The target here is a DUF6894 domain-containing protein from Alphaproteobacteria, and the binder is an antibody Fv with a heavy chain (HC) and a light chain (LC), each numbered sequentially from its own first residue.

Target sequence: MPKYFIDVAEGTHFIEDEVGTILPDRESGRQVALQSLSDMIKEDLPTGENQTFIATVRDEQGEESYCAKITLSARSSTPLA

Starting binder: VH: DVQLQESGPGLVKPSQSLSLTCTVTGYDITSYGYYNWIRQFPGNKLEWMGYISFAGQTEYNPSLKSRISITRDTSKNQFFLQLNSVTTEDTATYYCAIKLFGREYWGQGTLVTVSA VL: DIVLTQSPTIMSVSPGEKVTLTCSASSSGNSNYFYWYQQKPGSSPKVWIYSASNLASGVPARFSGSGSGTSYSLTISSMEAEDAASYFCLQYKDDSYTFGGGTKLELK

Backbone model:
């Protein structure tokens, strides 16, 4: 069974998976990446109005098999000062 | 709100096994992450003991590999440490911790004393 | 087999002074897998810097991290009372994590 690495990015901050995990197939890697994005947003609410969250599945050869991106675009109804 | 709580006996006799439980709330232990045991000796030195991954795979500190086991029960959302053949040198505060997306969640720690 | 050495074991610093803590490795590692932890008495360690130079969430901007290979530093641009704590480096290499011995940073 292949080994997969789940790298994540939040804005300009990139976190490379140093360990990696053996998963049965590419579909398992895809599901882990999507769940990771959901958990990342739940745990770390963005401080700005535009934010990007990326999860990337990488194999042992360093090749990307899946990439998912969530973009937050928000604005406030600004009161007049 | 991810929380971790260590539990188990605070006193263990030499040559016996040390067994600890980490109970995790607010995060499913089958979700992405690495579920670690770390201990801190008198004198404050830290030692990584090992992990079990979200997929159930383990890695151990080579210095402990002959006597350590890390397992889990996903239905109770718990993971476990067993350290066999303990000596007084295994007296330490034991922490469980999750490494997750550049974030870490640690338990409060539990002191285990190995004494006759 | 990697050994991380932190010196000195205790450092006393006056408020407002620049602080540099060092961590030396016995062999070269990937800086992406290098961490600093802060620990205050009675509390568990907290990740402070990850990937050698990235501040963990909530860490004041006066902290910075640098280094690669066998030599790493944590810098505080201006010492504050709340920064008094023990600091540990950590490296992942060869399928294991290794902590440094720690430096206790005290306010003079």
């Amino acid at each position: 069974m292949p080994k997969y690495f789940i790298d994540v990015a939040e804005g300009t901050h990139f976190i490379e998976d140093e360990v990696g995990t053996i998963l049965p197939d590419r579909e398992s890697g895809r599901q882990v990446a999507l769940q990771s994005l959901s958990d990342m947003i739940k745990e770390d609410l963005p401080t700005g109005e535009n934010q990007t969250f990326i999860a990337t599945v990488r194999d042992e050869q360093g090749e990307e098999s899946y990439c998912a991106k969530i973009t937050l675009s928000a604005r406030s109804s600004t009161p007049l000062a | 709100d991810v929380q971790l709580q260590e539990s188990g006996p605070g006193l263990v006799k030499p040559s016996q096994s040390l067994s600890l439980t980490c109970t995790v709330t607010g995060y499913d232990i089958t979700s992405y992450g690495y579920y670690n045991w770390i201990r801190q000796f008198p004198g404050n030195k830290l030692e990584w003991m090992g992990y079990i991954s979200f997929a159930g795979q383990t890695e151990y500190n080579p210095s402990l590999k002959s006597r350590i086991s890390i397992t889990r029960d996903t239905s109770k959302n718990q993971f476990f440490l067993q350290l066999n053949s303990v000596t007084t040198e295994d007296t330490a505060t034991y922490y469980c911790a999750i490494k997750l997306f550049g974030r870490e969640y640690w338990g409060q720690g539990t002191l285990v004393t190995v004494s006759a | 087999d990697i050994v991380l050495t932190q010196s000195p074991t205790i450092m006393s610093v006056s408020p407002g002074e620049k602080v540099t803590l060092t961590c030396s490795a016995s062999s070269s590692g990937n800086s992406n897998y290098f961490y600093w932890y802060q620990q205050k008495p009675g509390s568990s360690p907290k990740v402070w810097i990850y990937s050698a130079s990235n501040l963990a969430s909530g860490v004041p901007a006066r902290f910075s991290g640098s280094g690669s290979g066998t030599s790493y530093s944590l810098t505080i641009s201006s010492m504050e009372a709340e920064d008094a704590a023990s600091y540990f480096c950590l490296q992942y290499k060869d399928d294991s994590y290794t902590f440094g011995g720690g430096t206790k940073l005290e306010l003079k």

No laboratory binding data stand behind anything below: the structures are computed models, and every effect on binding is a prediction.

Step one takes the starting binder as the template and makes two mutations. HC Tyr105 to Ile is in CDR-H3, where the tyrosine hydrogen-bonds to the target's Glu43. LC Asn54 to Ser is in CDR-L2, where the asparagine only grazes the target's His13 and Phe14. The double mutant is expected to be a weaker binder, so the template stays. Neither new residue holds a steady contact, and HC Tyr27 and Tyr32 also lose some of theirs. Isoleucine cannot hydrogen-bond through its side chain, which probably contributes, though the two mutations aren't separated.

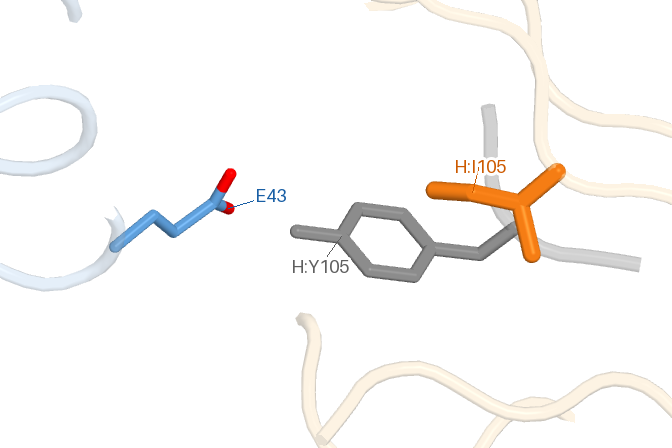
HC Tyr105 to Ile near the target's Glu43, with the old side chain in gray, the new one in orange and the target residue in blue. These views use one predicted model apiece and draw its polar contacts as dashes; some don't hold up in repeat predictions, and the text doesn't count them.

Next, HC Arg103 to Gln, also in CDR-H3, is paired with LC Asn54 to Met. The arginine packs against the target's Asp44 and forms a salt bridge with it; the asparagine has the same marginal contact as before. Predicted affinity decreases sharply, and the template is kept. The model gives no reliable placement for this variant, so its new contacts can't be read. Glutamine is neutral and cannot replace a salt bridge, a likely part of the problem.

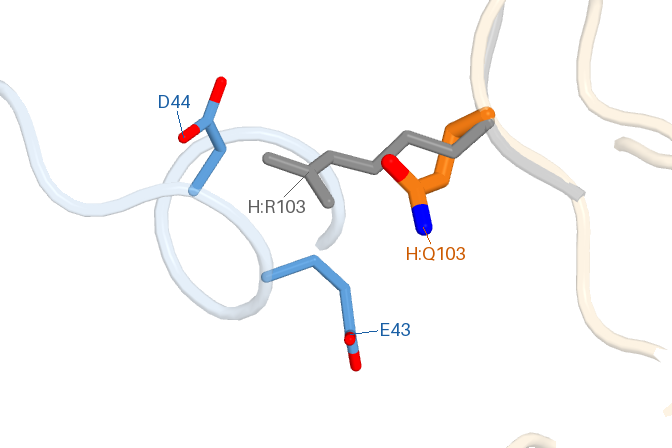
HC Arg103 to Gln, laid onto the earlier design's pose, with the target's Glu43 and Asp44.

The third step changes HC Tyr32 to Leu in CDR-H1 and HC Ala55 to His in CDR-H2. Tyr32 packs on the target's Ile6 and Val32, and hydrogen-bonds to Asp17 and to the backbone of Ile6. Ala55 lies lightly against Thr21, Ile22 and Leu23. This pair comes out behind in the prediction, and the template doesn't change. Leu32 still packs on Ile6, and now on Ser36, but both hydrogen bonds are gone. His55 does pack on Thr21 and Leu23, while neighboring HC Phe54 loses Leu23. The lost polar contacts at position 32 may outweigh what His55 adds.

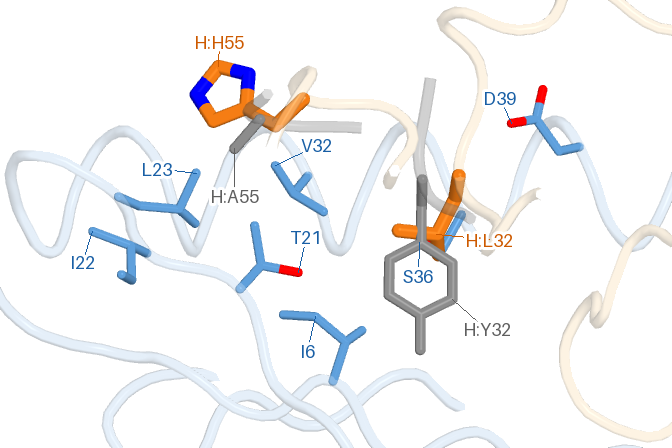
HC Tyr32 to Leu and HC Ala55 to His, with the target's Ile6, Thr21, Ile22, Leu23, Val32, Ser36 and Asp39.

Now HC Asp28 to Ser, in CDR-H1, goes in with LC Tyr33 to His, in CDR-L1. Asp28 has no steady contact with the target. LC Tyr33 hydrogen-bonds to the target's Glu16 and packs on Glu16 and Glu18. Together they are expected to enhance affinity, and this double mutant becomes the new template. His33 keeps the hydrogen bond to Glu16 and the packing on Glu18, while Ser28 still touches nothing. Removing a negative charge from a binder that faces many acidic residues could help, but the pair doesn't show which mutation matters.

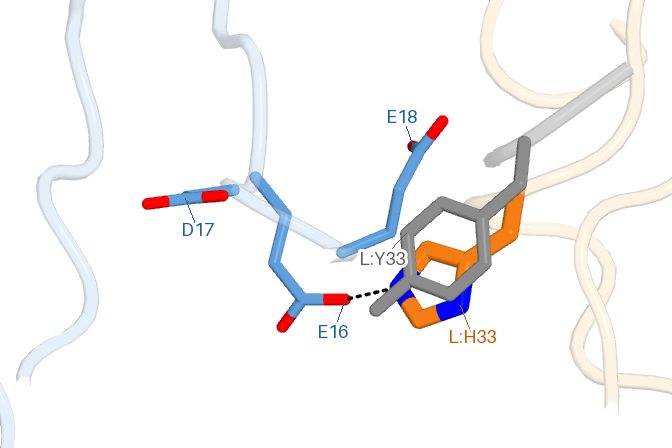
LC Tyr33 to His, with the target's Glu16, Asp17 and Glu18.

Step five returns to HC Arg103, this time to Val and with no other mutation. In the current template the arginine is modelled in a salt bridge with the target's Glu10. The variant ranks far lower in the prediction, so the template stands. Val103 makes no steady contact, and although HC Tyr105 gains a hydrogen bond to Glu43, contacts of HC Tyr34, HC Phe54 and LC His33 are lost. Valine carries no charge, so the likeliest reason is the missing partner for the target's acidic residues.

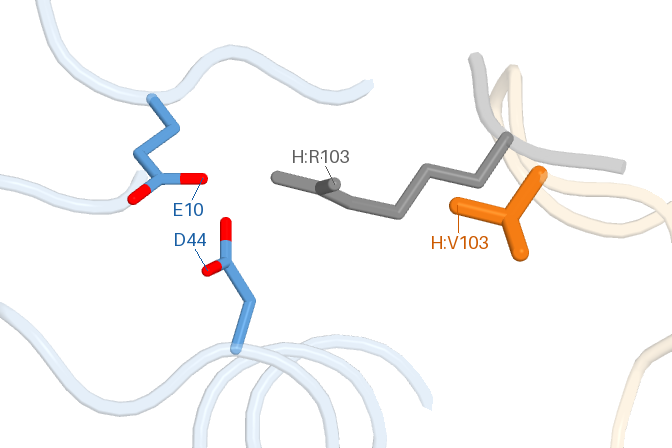
HC Arg103 to Val, with the target's Glu10 and Asp44.

HC Phe54 to Val, in CDR-H2, is then combined with HC Gly102 to Pro, in CDR-H3. Phe54 packs on the target's Thr21, Leu23 and Val32; Gly102 is only marginally in contact with Ile15. Predicted affinity decreases by a large margin, and the template is retained. The modelled placement is again too uncertain to interpret. Valine offers less surface than phenylalanine and proline stiffens a loop, so either mutation could be responsible.

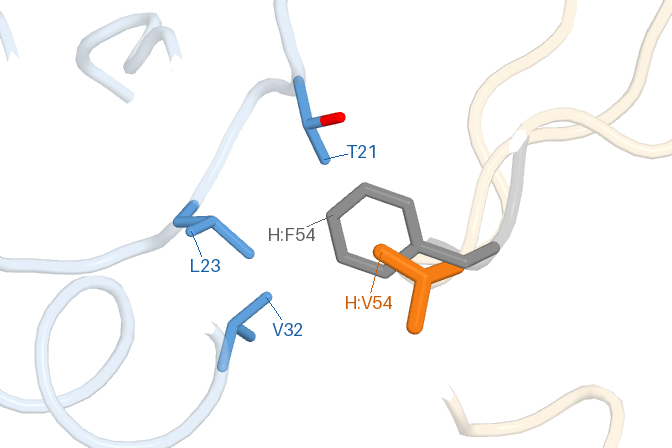
HC Phe54 to Val, with the target's Thr21, Leu23 and Val32.

In step seven, LC Asn32 to Lys in CDR-L1 is tested alone. The asparagine sits at the edge of the target's Glu16 and Glu18 without gripping either. Predicted affinity is essentially unchanged, and the template is not replaced. Lys32 does form a salt bridge with Glu16, as its positive charge would suggest. The contacts don't explain why that brings no gain.

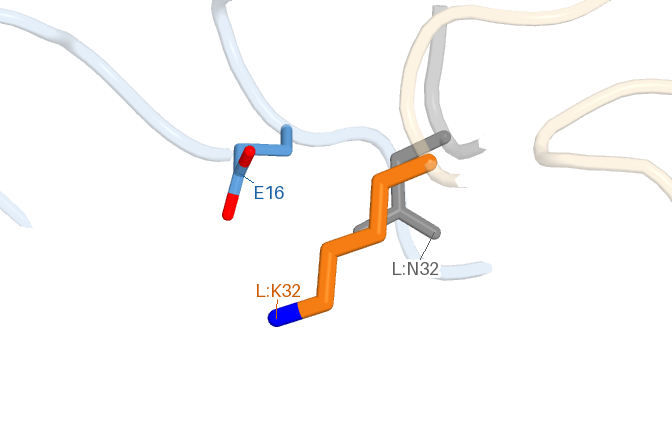
LC Asn32 to Lys, with the target's Glu16.

Step eight pairs HC Tyr32 to Val with LC Tyr50 to Met, a framework position. HC Tyr32 has the packing and hydrogen bonds described in the third step, and LC Tyr50 packs on the target's Ile15. The double mutant is expected to be a weaker binder, and the template remains. Val32 only skims Val32, Ser36 and Asp39 of the target, and Met50 holds nothing steadily. Valine is smaller than tyrosine and can't hydrogen-bond through its side chain, which fits the result, but the loss at LC 50 may count too.

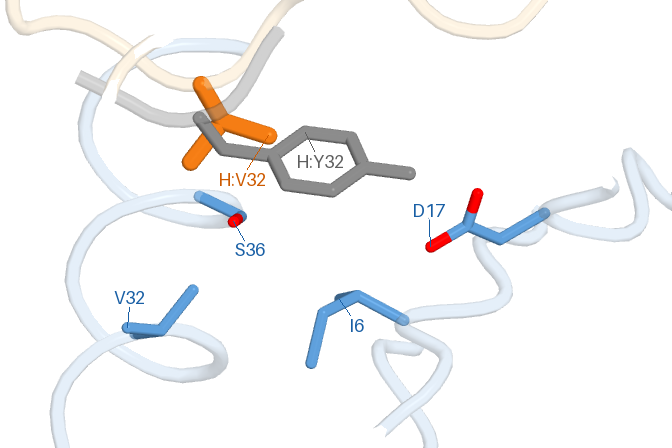
HC Tyr32 to Val, with the target's Ile6, Asp17, Val32 and Ser36.

HC Tyr27 to Trp in CDR-H1 comes together with HC Phe54 to Pro in CDR-H2. Tyr27 packs on the target's Asp39, and Phe54 has its usual contacts with Thr21, Leu23 and Val32. The prediction puts this variant far behind the template, which is kept. Trp27 packs on both Asp39 and Met40, but Pro54 makes no steady contact, and HC Tyr32 and Tyr34 each lose a hydrogen bond. The start of HC also shifts toward Glu43, bringing Asp1 close to a like charge. Losing the aromatic ring at 54 is a plausible cause, though not an isolated one.

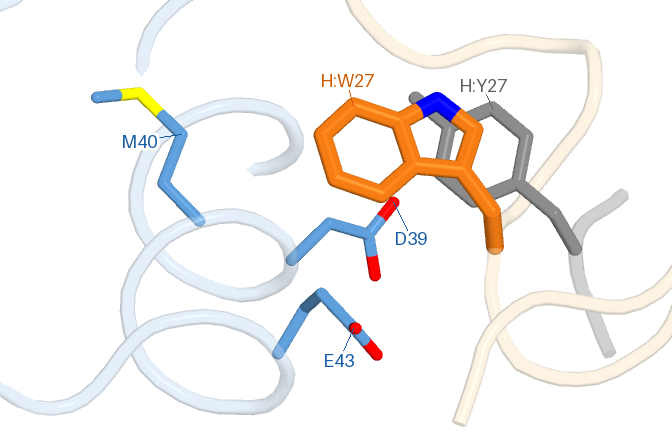
HC Tyr27 to Trp, with the target's Asp39, Met40 and Glu43.

Step ten is a single mutation, LC Ser51 to Asp in CDR-L2, where the serine just reaches the target's Phe14. It is expected to reduce affinity, and the template holds. Asp51 touches Phe14 no better. Elsewhere, HC Tyr32 loses its packing on Val32, HC Phe54 loses Leu23 and LC His33 loses its hydrogen bond to Glu16, while HC Phe101 gains packing on Asp39. One possible reason is repulsion between the added negative charge and this acidic target.

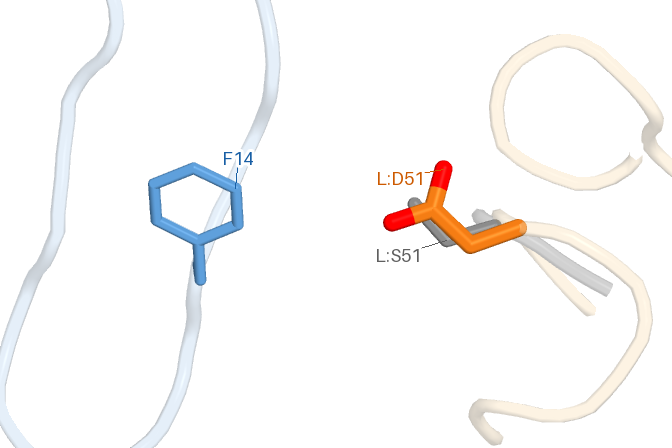
LC Ser51 to Asp, with the target's Phe14.

LC Tyr92 to His, in CDR-L3, is also made alone. The tyrosine packs on the target's Glu18 and Val19. The prediction sees practically no difference, and the template carries on. His92 keeps Glu18 but gives up Val19, while HC Phe101 and LC Asn32 pick up packing on Asp39 and Glu16. Those small gains may offset the loss.

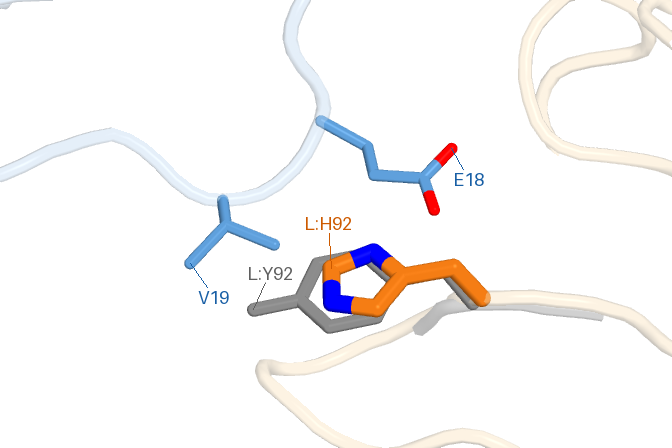
LC Tyr92 to His, with the target's Glu18 and Val19.

Step twelve swaps HC Phe101 for Met in CDR-H3. The phenylalanine packs on the target's Val8, Ser36 and Met40. Predicted affinity again stays about level, so the template is unchanged. Met101 packs on the same three residues, which suggests that another large, nonpolar side chain can do this job.

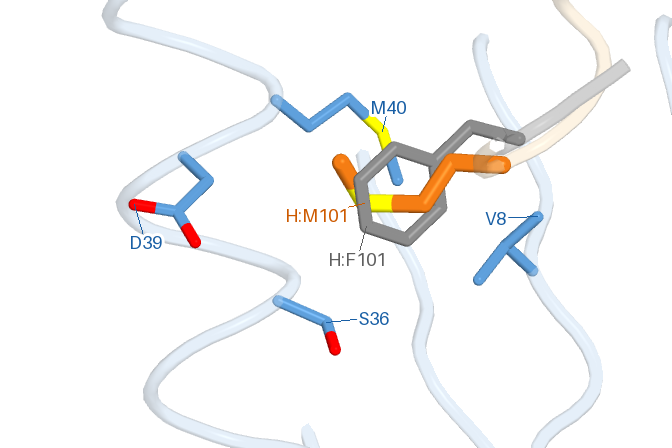
HC Phe101 to Met, with the target's Val8, Ser36, Asp39 and Met40.

Position 101 is then changed to Leu, alongside HC Tyr34 to Ala in CDR-H1. Tyr34 packs on the target's Asp17 and Val19, and hydrogen-bonds to Asp17, Thr21 and the backbone of Gly20. The pair ranks lower in the prediction, and the template stays. Ala34 touches nothing steadily, and Leu101 keeps only Val8. LC Asp95 gains a salt bridge with the target's Lys3, evidently without compensating. Alanine cannot replace tyrosine's hydrogen bonds, a probable cost, but Leu101 may share the blame.

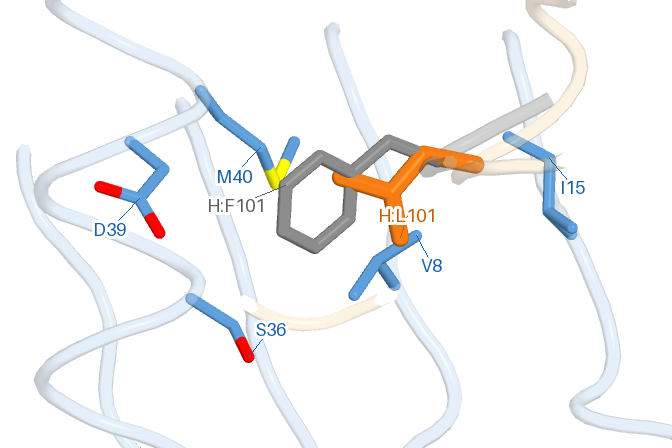
HC Phe101 to Leu, with the target's Val8, Ile15, Ser36, Asp39 and Met40.

Step fourteen is HC Ser31 to Arg, alone, in CDR-H1. The serine is barely within reach of the target's Asp39. The variant comes out ahead in the prediction and becomes the template. Arg31 forms a salt bridge with Asp39 and packs on Gln35. A long, positive side chain near an acidic residue is the likely reason.

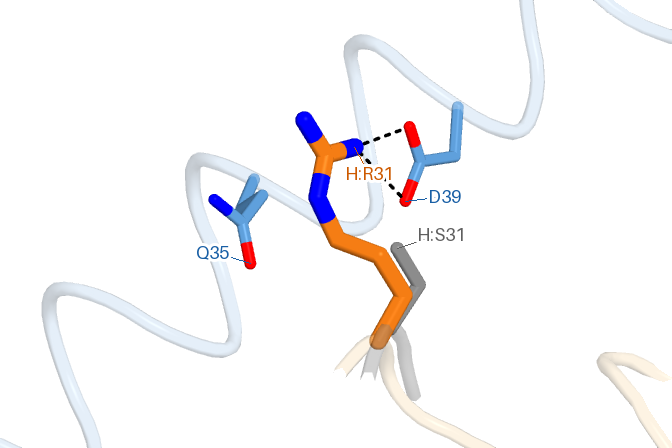
HC Ser31 to Arg, with the target's Gln35 and Asp39.

The following step changes that same residue, HC Arg31, to Gly, together with LC His33 to Phe. Arg31 has the contacts just described; His33 hydrogen-bonds to the target's Glu16 and packs on Glu18. Predicted affinity decreases, so the template keeps both original residues. Gly31 reaches nothing, while Phe33 packs on Glu16, Asp17 and Glu18 without the hydrogen bond. Losing the charge pair at 31 agrees with the previous step, but the effect of Phe33 can't be separated.

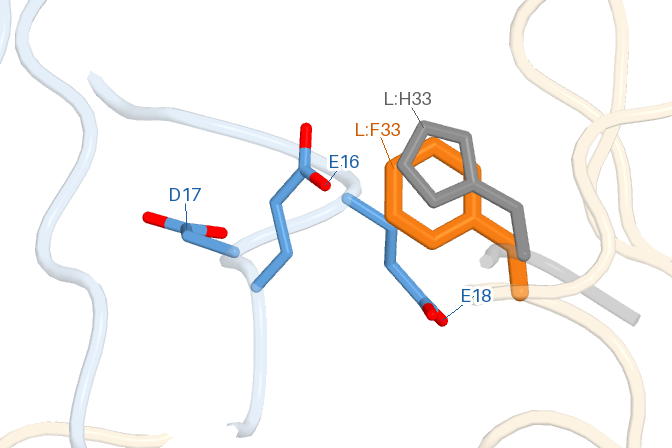
LC His33 to Phe, with the target's Glu16, Asp17 and Glu18.

Step sixteen combines HC Tyr32 to Phe, in CDR-H1, with HC Leu100 to Arg, in CDR-H3. In this template Tyr32 packs on the target's Ile6 and Val32 and hydrogen-bonds to Asp17; Leu100 has no steady contact. The double mutant is expected to be a stronger binder and becomes the template. Phe32 keeps the packing on Ile6 and Val32 and adds Asp17, while Arg100 forms a salt bridge with Glu43. The new charge pair is a likely contributor, though the pair of mutations doesn't prove it.

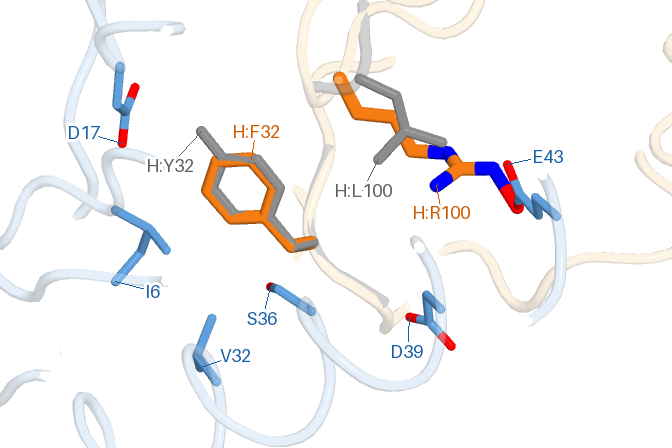
HC Tyr32 to Phe and HC Leu100 to Arg, with the target's Ile6, Asp17, Val32, Ser36, Asp39 and Glu43.

That last double mutant is the best design overall, predicted to bind far more strongly than the starting binder. It carries HC Ser28, Arg31, Phe32 and Arg100, and LC His33.

Final binder: VH: DVQLQESGPGLVKPSQSLSLTCTVTGYSITRFGYYNWIRQFPGNKLEWMGYISFAGQTEYNPSLKSRISITRDTSKNQFFLQLNSVTTEDTATYYCAIKRFGREYWGQGTLVTVSA VL: DIVLTQSPTIMSVSPGEKVTLTCSASSSGNSNHFYWYQQKPGSSPKVWIYSASNLASGVPARFSGSGSGTSYSLTISSMEAEDAASYFCLQYKDDSYTFGGGTKLELK

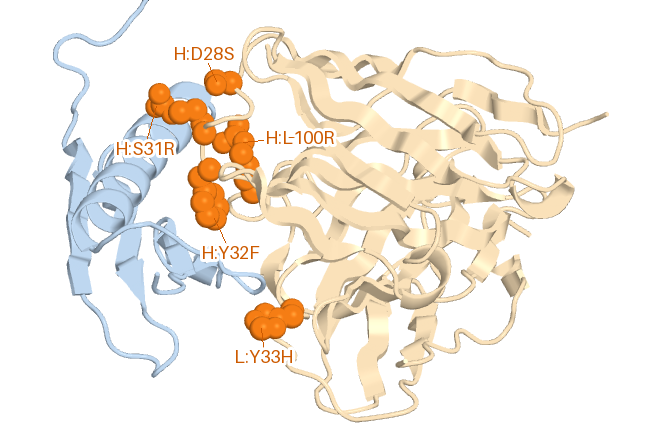
The whole final complex, with the target in pale blue, the binder in pale orange and the side chains that differ from the start as orange spheres.

So what does this target want? The predictions favor positive charge on HC opposite its acidic residues. Arg103 is the clearest case, since Val alone is predicted to cost a great deal; it faces Glu10 and Asp44. Arg31, which pairs with Asp39, is also supported by a single mutation. Arg100, pairing with Glu43, looks favorable but was only tested with Phe32. Extra charge doesn't always pay, though: LC Lys32 gains a salt bridge and no predicted affinity.

Between those charges, the binder needs aromatic or other large nonpolar side chains. HC Phe54 fits against Thr21, Leu23 and Val32, and both replacements fall far behind, though each had a companion mutation. At HC 32 an aromatic ring looks best: Phe does well, while Leu and Val do not, all in pairs. HC 101 accepts Phe or Met; Leu remains unresolved. HC Tyr34 and Tyr105 are worth keeping for their hydrogen bonds, with the same caution about paired mutations. On LC, position 92 tolerates Tyr or His, and His33 sits in the best design without having been tested alone.

What the predictions advise against is removing Arg103, trimming Phe54, or adding negative charge at LC 51.